Designing a nanobody against a Sel1 repeat family protein

The target, a Sel1 repeat family protein from an Acidobacteriota bacterium: MRVGRTHLLFCALALLLISLSPARADLEAGKRAYDQGDYATALKELRPMAEQGDTQAQTLLGIMYNRGRGVPFDVGQAMKWYKAAADQGNAEAQCYLGAMYLKRDTAQGLKLLKLSAQQGDADAYLILGMAYMNLKEASQDVVQADMWLRLAAEQSVPLAATQRDKLESRMSRDQVAKAAALAAAWKPTAGAGSSAKKKD

The starting nanobody, numbered sequentially along its chain: DVQLVESGGGLVQPGGSLRLSCAASESRNAFFVMAWYRQGPGEQRELVAVIFQNGFIDYADSVKGRFTISRDNAKNMVYLLMSNLRPEDTAVYYCNRGTRGPWGQGTQVTVSS

Predicted starting complex, target first:
């Protein structure tokens, strides 16, 4: 009798511990459902978590709206959910939202991309480099473009290396040297969490 | 991982048009950057066009004004509309994620001279 009750207590405690960590279990279920094309289940798992502030759920829900997966395609909803995650410092969401702002509000777009870049997001480096190249900017903007492309190329982004070489072919030696120095001095914030993502 | 399948290539006369398609498999990654590359006979693979998920676009100088890249996020598709084709556009065309591999088998575009 006691063995059965003790076993039931351990099972109940195990179930309680799973319940006390619902964000991780529900998030992984939502991710798996998405990967399997079960977007109804993905939405069911991810929406409550996104509403409760989980930044990964918010980011994935934004992706679902931006692709019309389990919900109708809706850029406004995608940006809303990316903003919720970005406001909490999620580097991926800052990058996506920043890129979406580039043609709508360039200053806000660059600000968000720089916040993502401060966390070591190599996608943000690439997008910043491309943005500064295409803003038809003064010589200072060309230096910024090259700095960011150099940082992205250091992360083995093939597009960045190609664009850096193209850009540098029309820059002065002083401009290239300045961009190289800025890139060499760049230090993303330690412990921001995005570095592990980018190294994989 | 992500699989990319290019299609829509073929033989065309100078001045003609083709529309290339790239089907990407489902992924939780946003595919923020998608790009078309091409490789002519004996040449290095070169960037042709790039499109960001937000619609930001850039082109190689050699194709500006003739080629149009677009994407359909709902279908996970990227397109390259090639107009006013020239013999120097003859190449195998590849789509890619812009940041890393893998490469597909590509689609051959041949513009008769």
């Amino acid at each position: 009798m006691r063995v059965g009750r003790t076993h039931l207590l351990f099972c109940a405690l195990a179930l309680l511990l799973i319940s006390l960590s619902p964000a991780r279990a529900d998030l992984e279920a939502g991710k798996r459902a998405y990967d399997q094309g079960d977007y109804a289940t993905a939405l069911k798992e991810l929406r409550p978590m996104a509403e409760q502030g989980d930044t990964q759920a918010q980011t994935l829900l934004g992706i679902m709206y931006n692709r019309g997966r389990g919900v109708p395609f809706d850029v406004g909803q995608a940006m809303k959910w990316y903003k919720a995650a970005a406001d909490q410092g999620n580097a991926e969401a800052q990058c996506y939202l920043g890129a979406m702002y580039l043609k709508r509000d360039t200053a806000q777009g660059l600000k968000l991309l720089k916040l993502s870049a401060q966390q070591g997001d190599a996608d943000a480096y690439l997008i910043l480099g491309m943005a500064y190249m295409n803003l038809k900017e003064a010589s200072q903007d060309v230096v910024q473009a090259d700095m960011w492309l150099r940082l992205a190329a250091e992360q083995s982004v093939p597009l960045a290396a190609t664009q850096r070489d193209k850009l540098e072919s029309r820059m002065s030696r002083d401009q290239v040297a300045k961009a190289a120095a800025l890139a060499a001095a760049w230090k993303p914030t330690a412990g921001a969490g995005s570095s592990a993502k980018k190294k994989d | 991982d992500v699989q990319l399948v290019e299609s829509g290539g073929g033989l065309v006369q100078p001045g003609g048009s083709l529309r290339l398609s790239c089907a990407a498999s489902e992924s939780r990654n946003a595919f923020f950057v998608m790009a078309w590359y091409r490789q002519g006979p004996g040449e290095q693979r070169e960037l042709v066009a790039v499109i960001f998920q937000n619609g930001f676009i850039d082109y190689a100088d050699s194709v500006k004004g003739r080629f149009t890249i677009s994407r359909d996020n709902a279908k996970n598709m990227v397109y390259l509309l090639m107009s006013n084709l020239r013999p120097e556009d003859t190449a195998v065309y590849y789509c890619n994620r812009g940041t890393r591999g893998p490469w597909g088998q590509g689609t051959q575009v041949t513009v008769s001279s």

Every structure and binding effect described here was a computational prediction, not a measurement.

Trial 1. F56E replaced a CDR2 phenylalanine that lay against the target's K103, M130 and N134. With this mutation in the binder, predicted binding weakened, and F56 was kept. The variant could not be placed reliably on the target. Glutamate probably made a poor substitute for a ring covering methionine and the hydrocarbon stem of lysine.

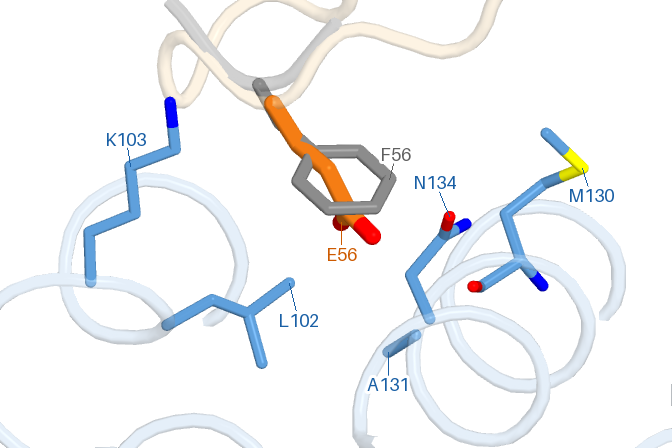
F56E near target K103, M130 and N134, with the variant laid onto the earlier design's pose, the old side chain gray, the new one orange and target residues blue. Here and below, any dashes link polar atoms that lie close in one sampled model; some don't hold up in repeat predictions, and the text doesn't count them.

Trial 2. F32I changed a CDR1 residue that touched the target's Y96, A99 and I127. The change seemed to help predicted binding, and the variant became the current lead. I32 kept Y96 and I127, while binder S27 gained a backbone hydrogen bond to target Y34 and the framework reached target F73. A smaller hydrophobic side chain may have let the loop settle better.

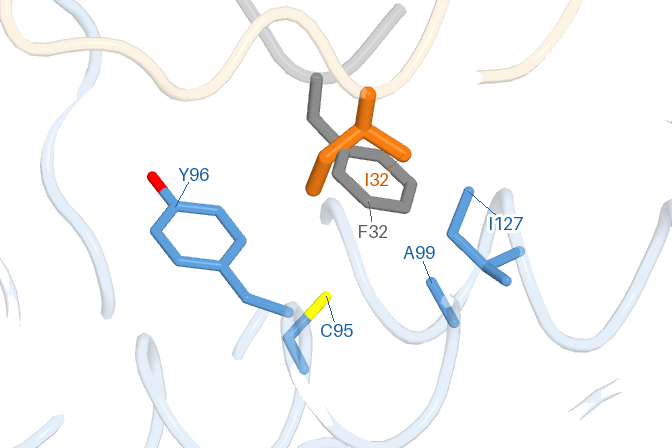
F32I with target C95, Y96, A99 and I127.

Trial 3. N29R, in CDR1, replaced an asparagine hydrogen-bonded to target D200. Versus the current lead, the variant was predicted to bind better, and it took over. R29 formed salt bridges with target E92 and D123 and a backbone hydrogen bond to R67. Binder E26 also engaged target Y34 and R67, so the gain may have come from the loop's seating as well as the new charge.

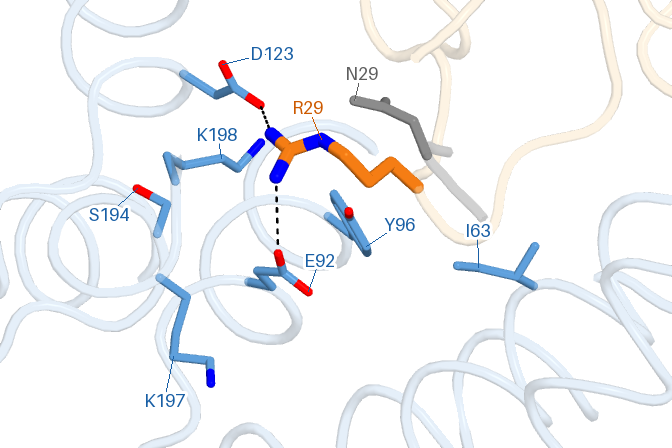
N29R with target I63, E92, Y96 and D123.

Trial 4. R29Y exchanged that arginine, with its salt bridges and its backbone bond to target R67, for tyrosine. When it was introduced, modelled binding weakened, so R29 stayed. The ring only grazed target I63, R67, E92 and Y96, and binder E26 lost its hold on Y34 and R67. Tyrosine apparently offered too little packing to replace these polar links.

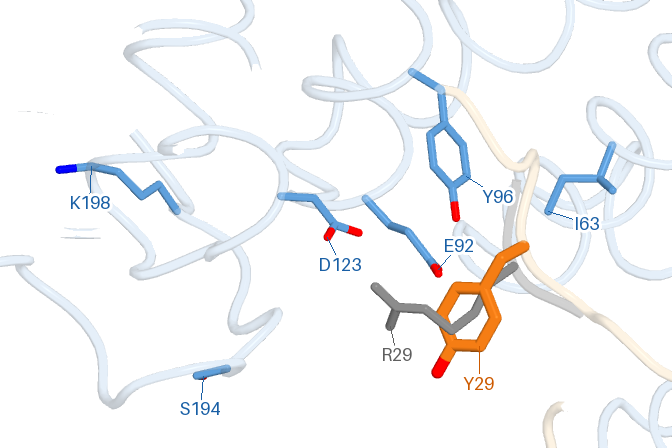
R29Y with target I63, E92, Y96 and D123.

Trial 5. A30D altered a CDR1 alanine that rested on target Y96 and hydrogen-bonded to it through the backbone. The change seemed to do nothing for predicted binding and was not adopted. D30 kept both interactions, touched target I63 and added hydrogen bonds to N66 and Y82. The cost of stripping water from a carboxylate may have cancelled those gains.

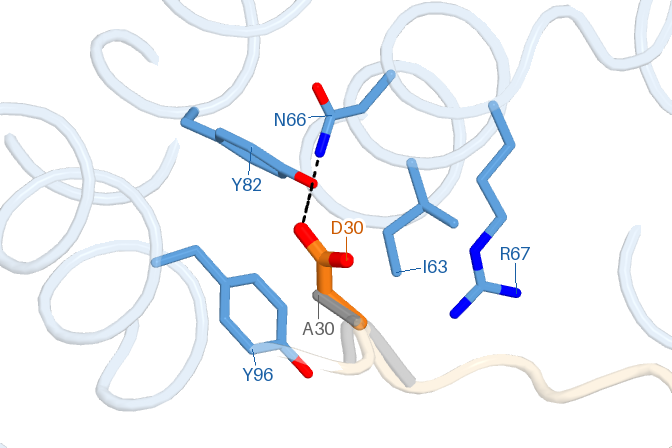
A30D with target I63, N66, Y82 and Y96.

Trial 6. R28G, G55K and G98W came together. In CDR1, R28 had lain along target K31, Y34 and L60 and formed a salt bridge with D35, despite the like charge of K31. G55 in CDR2 had brushed target K103, and G98 in CDR3 had shared a backbone hydrogen bond with L159. Against the current lead, the variant was predicted to bind far worse and was dropped. No dependable binding arrangement emerged. Losing the arginine, placing lysine near lysine and crowding L159 were all plausible causes, but could not be separated.

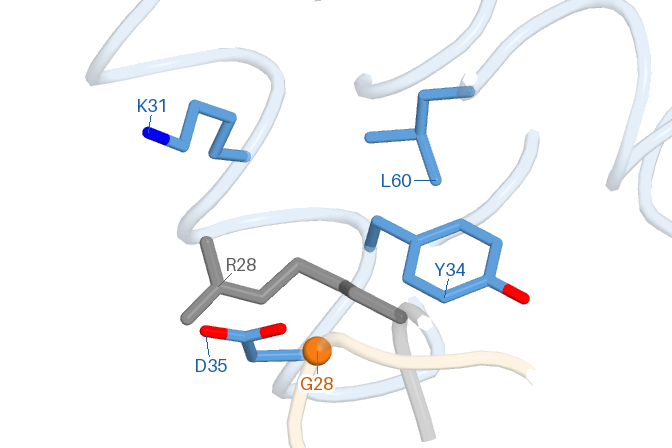
R28G with target K31, Y34, D35 and L60.

Trial 7. A30S and I32T in CDR1 were combined with N96D in CDR3. A30 had contacted target Y96, I32 had touched Y96 and I127, and binder N96 had no lasting partner. Once all three were introduced, computed binding weakened, and none was kept. S30 and T32 preserved the old contacts, S30 added target I63, and D96 remained unengaged. Added polarity beside a hydrophobic patch may have been costly, though no single mutation could be blamed.

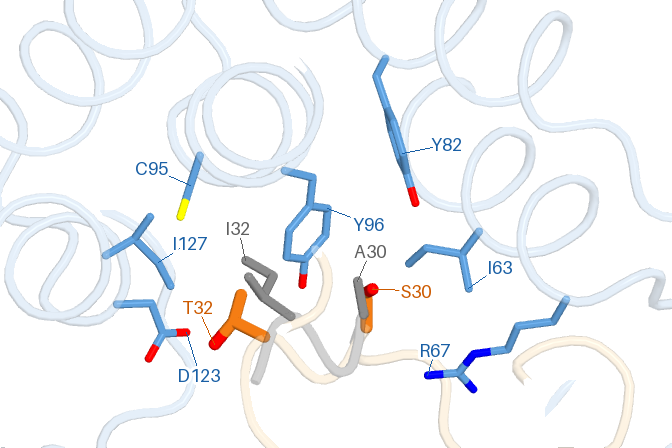
A30S and I32T with target I63, Y96 and I127.

Trial 8. S27G removed the side chain of a CDR1 serine whose backbone hydrogen-bonded to target Y34 and R67. The change seemed to hurt predicted binding, so S27 remained. Glycine kept only the Y34 bond, while binder E26 lost target Y34 and binder A74 lost its bond to target R69. Glycine's flexibility probably loosened this stretch of loop.

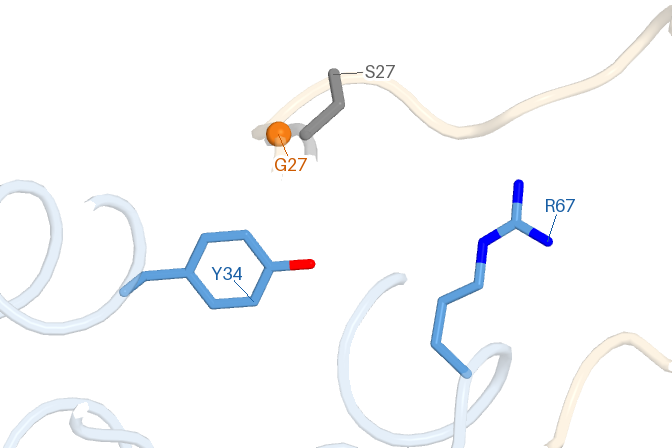
S27G with target Y34 and R67.

Trial 9. R29L put leucine in place of the arginine that paired with target E92 and D123. Compared with the current lead, it was predicted to bind worse and was discarded. The backbone bond to target R67 survived, but both salt bridges vanished, as did the one between binder E26 and R67. As with tyrosine, a largely nonpolar side chain seemed ill suited to these charged surroundings.

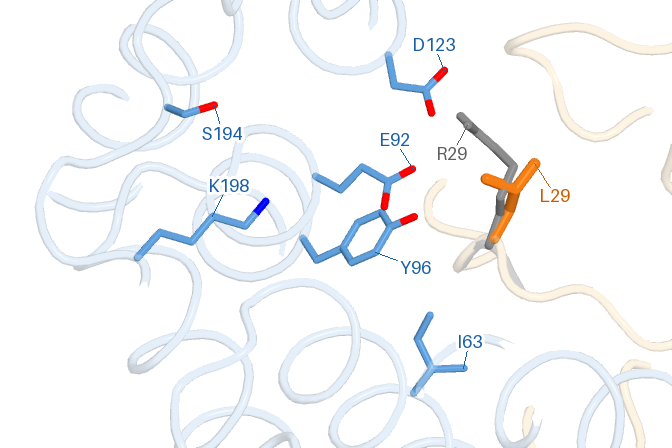
R29L with target I63, E92, Y96 and D123.

Trial 10. T99G changed a CDR3 threonine that sat against target D123. With glycine introduced, predicted binding improved, giving a new current lead. G99 made only glancing contact with target P158, but binder V50 gained target L159, and binder F52 gained L126 and L159. The benefit was probably indirect, with the missing side chain letting hydrophobic surfaces meet more closely.

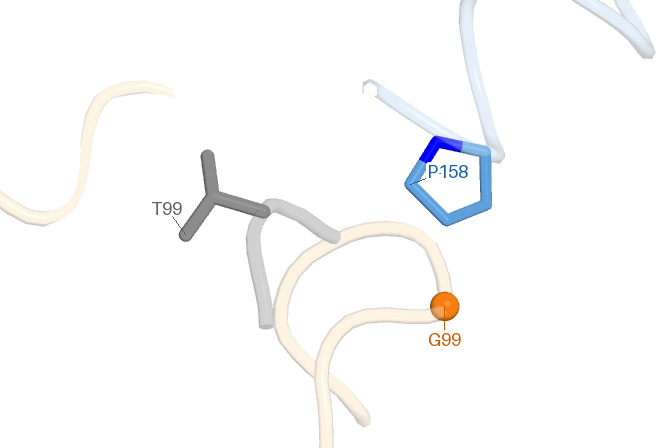
T99G near target P158, with the old binder laid onto the new pose.

Trial 11. V33L enlarged a CDR1 valine that touched target L159. The change appeared to hurt modelled binding, and valine was retained. L33 reached both L126 and L159 on the target, but binder F52 lost L159, and E26 and R28 each lost a contact. The longer side chain may have displaced its neighbors.

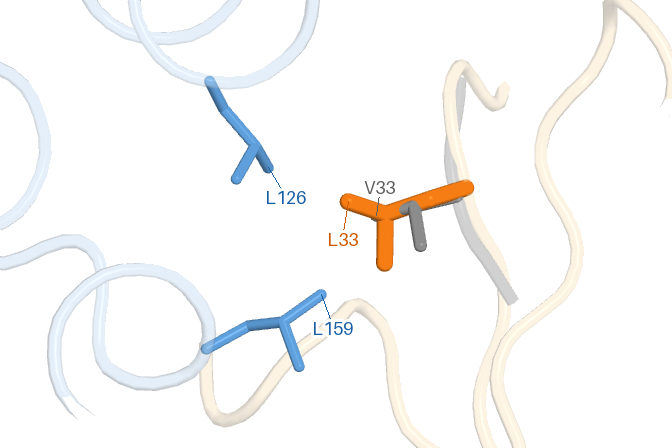
V33L with target L126 and L159.

Trial 12. R29D reversed the charge of the arginine, which in the current lead had a salt bridge to target E92 and a backbone bond to R67. The variant was predicted to bind about as well as that lead, which stayed in place. D29 kept only the backbone bond, and binder F31 gained target R67. The salt bridge was evidently dispensable in this background. The position may have favored a charged, well-hydrated residue of either sign, though the contacts did not explain the tie.

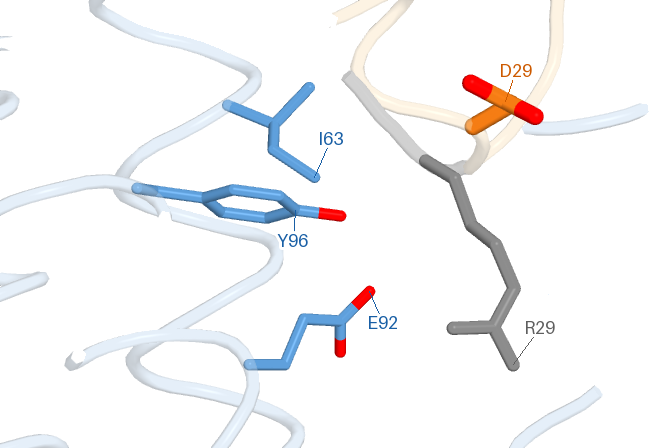
R29D with target I63, E92 and Y96.

Trial 13. E26D shortened a CDR1 glutamate that hydrogen-bonded to target Y34 and Y39 and formed salt bridges with R67 and R69. On its introduction, predicted binding stayed about the same, and E26 was kept. D26 held the Y39 bond and the R69 bridge and still touched Y34, but lost the Y34 bond and the R67 bridge. Either acid seemed adequate beside these arginines.

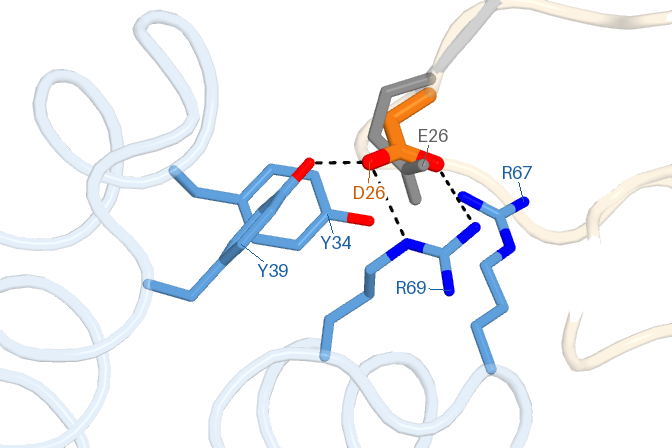
E26D with target Y34, Y39, R67 and R69.

Trial 14. N54E and D58V in CDR2 arrived with G98A in CDR3. N54 had touched target A99, D58 had a hydrogen bond to Q163 and a salt bridge to K166, and G98 bonded to the backbone of L159. Together they seemed to help predicted binding, and all three entered the current lead. E54 met target M100 and formed a salt bridge with R104, V58 settled against M130 and N134, and A98 kept the backbone bond while adding packing against L159. Charge pairing or the extra hydrophobic contact could have contributed, but no mutation was tested alone.

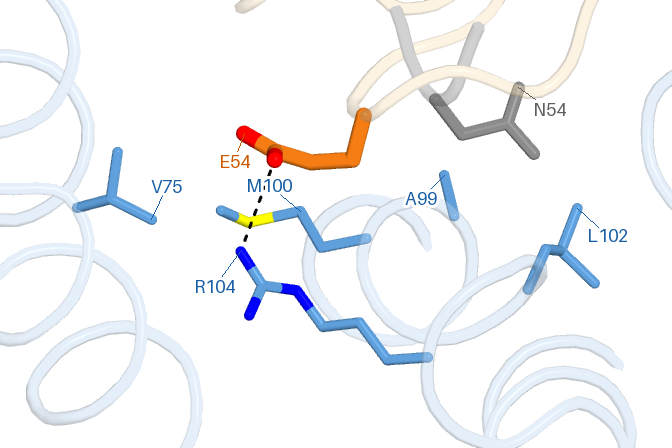
N54E with target A99, M100 and R104.

Trial 15. F52I replaced a CDR2 ring lying on target I127 and M130. Versus the current lead, it was predicted to bind better and was carried forward. I52 kept both partners. Binder V33 gained target I127, V50 gained M130, and Q53 hydrogen-bonded to the backbone of target Y96. As at position 32, trimming a ring to isoleucine probably let neighbors approach.

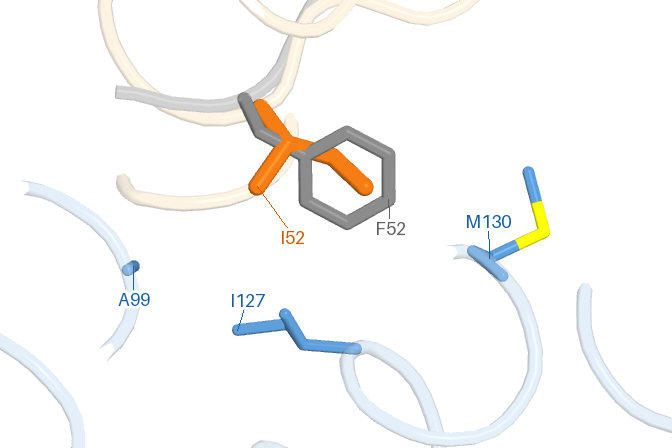
F52I with target A99, I127 and M130.

Trial 16. A30R put a long, positive side chain where alanine had touched and backbone-bonded to target Y96. With it introduced, computed binding stayed about the same, and A30 remained. R30 formed salt bridges with target E92, D121 and D123, but gave up Y96, while binder E26 lost target Y34 and R67. The new interactions apparently just offset the old.

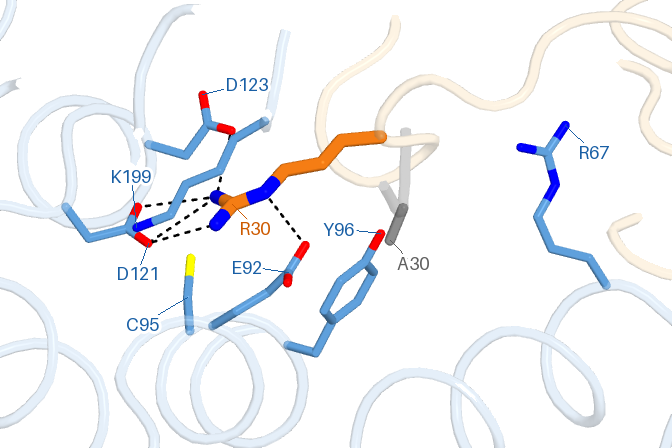
A30R with target E92, Y96, D121 and D123.

Trial 17. Q53V changed a CDR2 glutamine that touched target A99 and M100 and hydrogen-bonded to the backbone of Y96. The change seemed to make no real difference to predicted binding and was not kept. V53 preserved the packing without the hydrogen bond, suggesting that the bond contributed little overall.

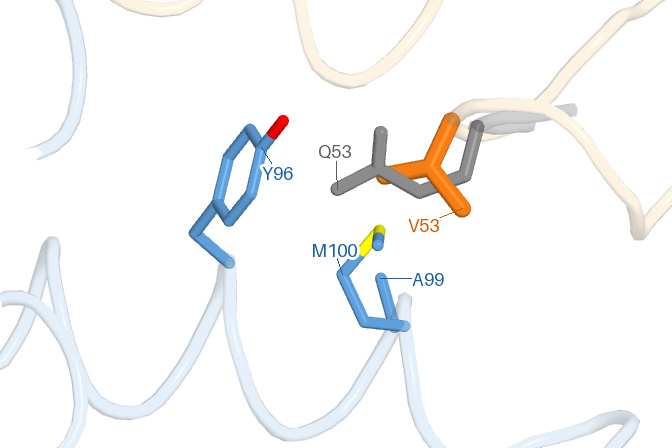
Q53V with target Y96, A99 and M100.

The best design came from trial 15 and carried N29R, F32I, F52I, N54E, D58V, G98A and T99G. It was predicted to bind far better than the start, with a confidently modelled interface.

Its sequence: DVQLVESGGGLVQPGGSLRLSCAASESRRAFIVMAWYRQGPGEQRELVAVIIQEGFIVYADSVKGRFTISRDNAKNMVYLLMSNLRPEDTAVYYCNRAGRGPWGQGTQVTVSS

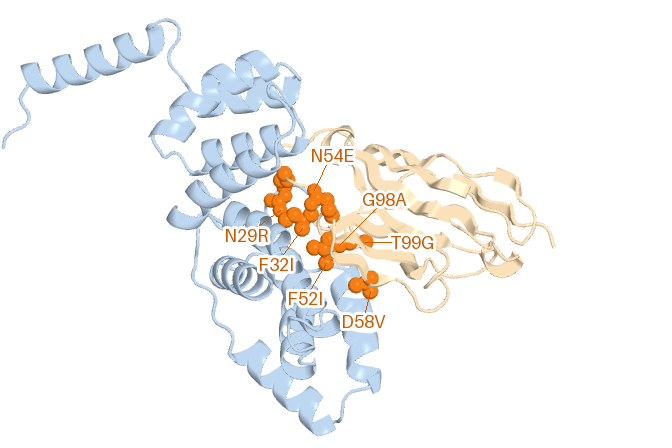
The whole final complex, with the target pale blue, the binder pale orange and side chains that differ from the start as orange spheres.

The predictions favored a closely fitted hydrophobic center over the target's Y96, L126, I127, M130 and L159. Isoleucine beat phenylalanine at binder positions 32 and 52, and valine beat leucine at 33, with L47 and V50 covering target L159. The ring at binder 56, spread over target K103, M130 and N134, was preferred to glutamate. In CDR3, glycine was favored at 99, beside an A98 bonded to the backbone of target L159. A98, E54 and V58 were supported only as a group.

Along CDR1, the predictions favored polar partners for the target's Y34, D35, R67 and R69: an acid at binder 26, serine at 27 and a charged residue at 29. R28 paired with target D35, though it was never changed alone. Positions 30 and 53 were tolerant, and extra hydrogen bonds or salt bridges at 30 brought no predicted gain. The models argued against glycine at 27, leucine or tyrosine at 29, an acid at 56 and extra bulk at 32, 33 or 52.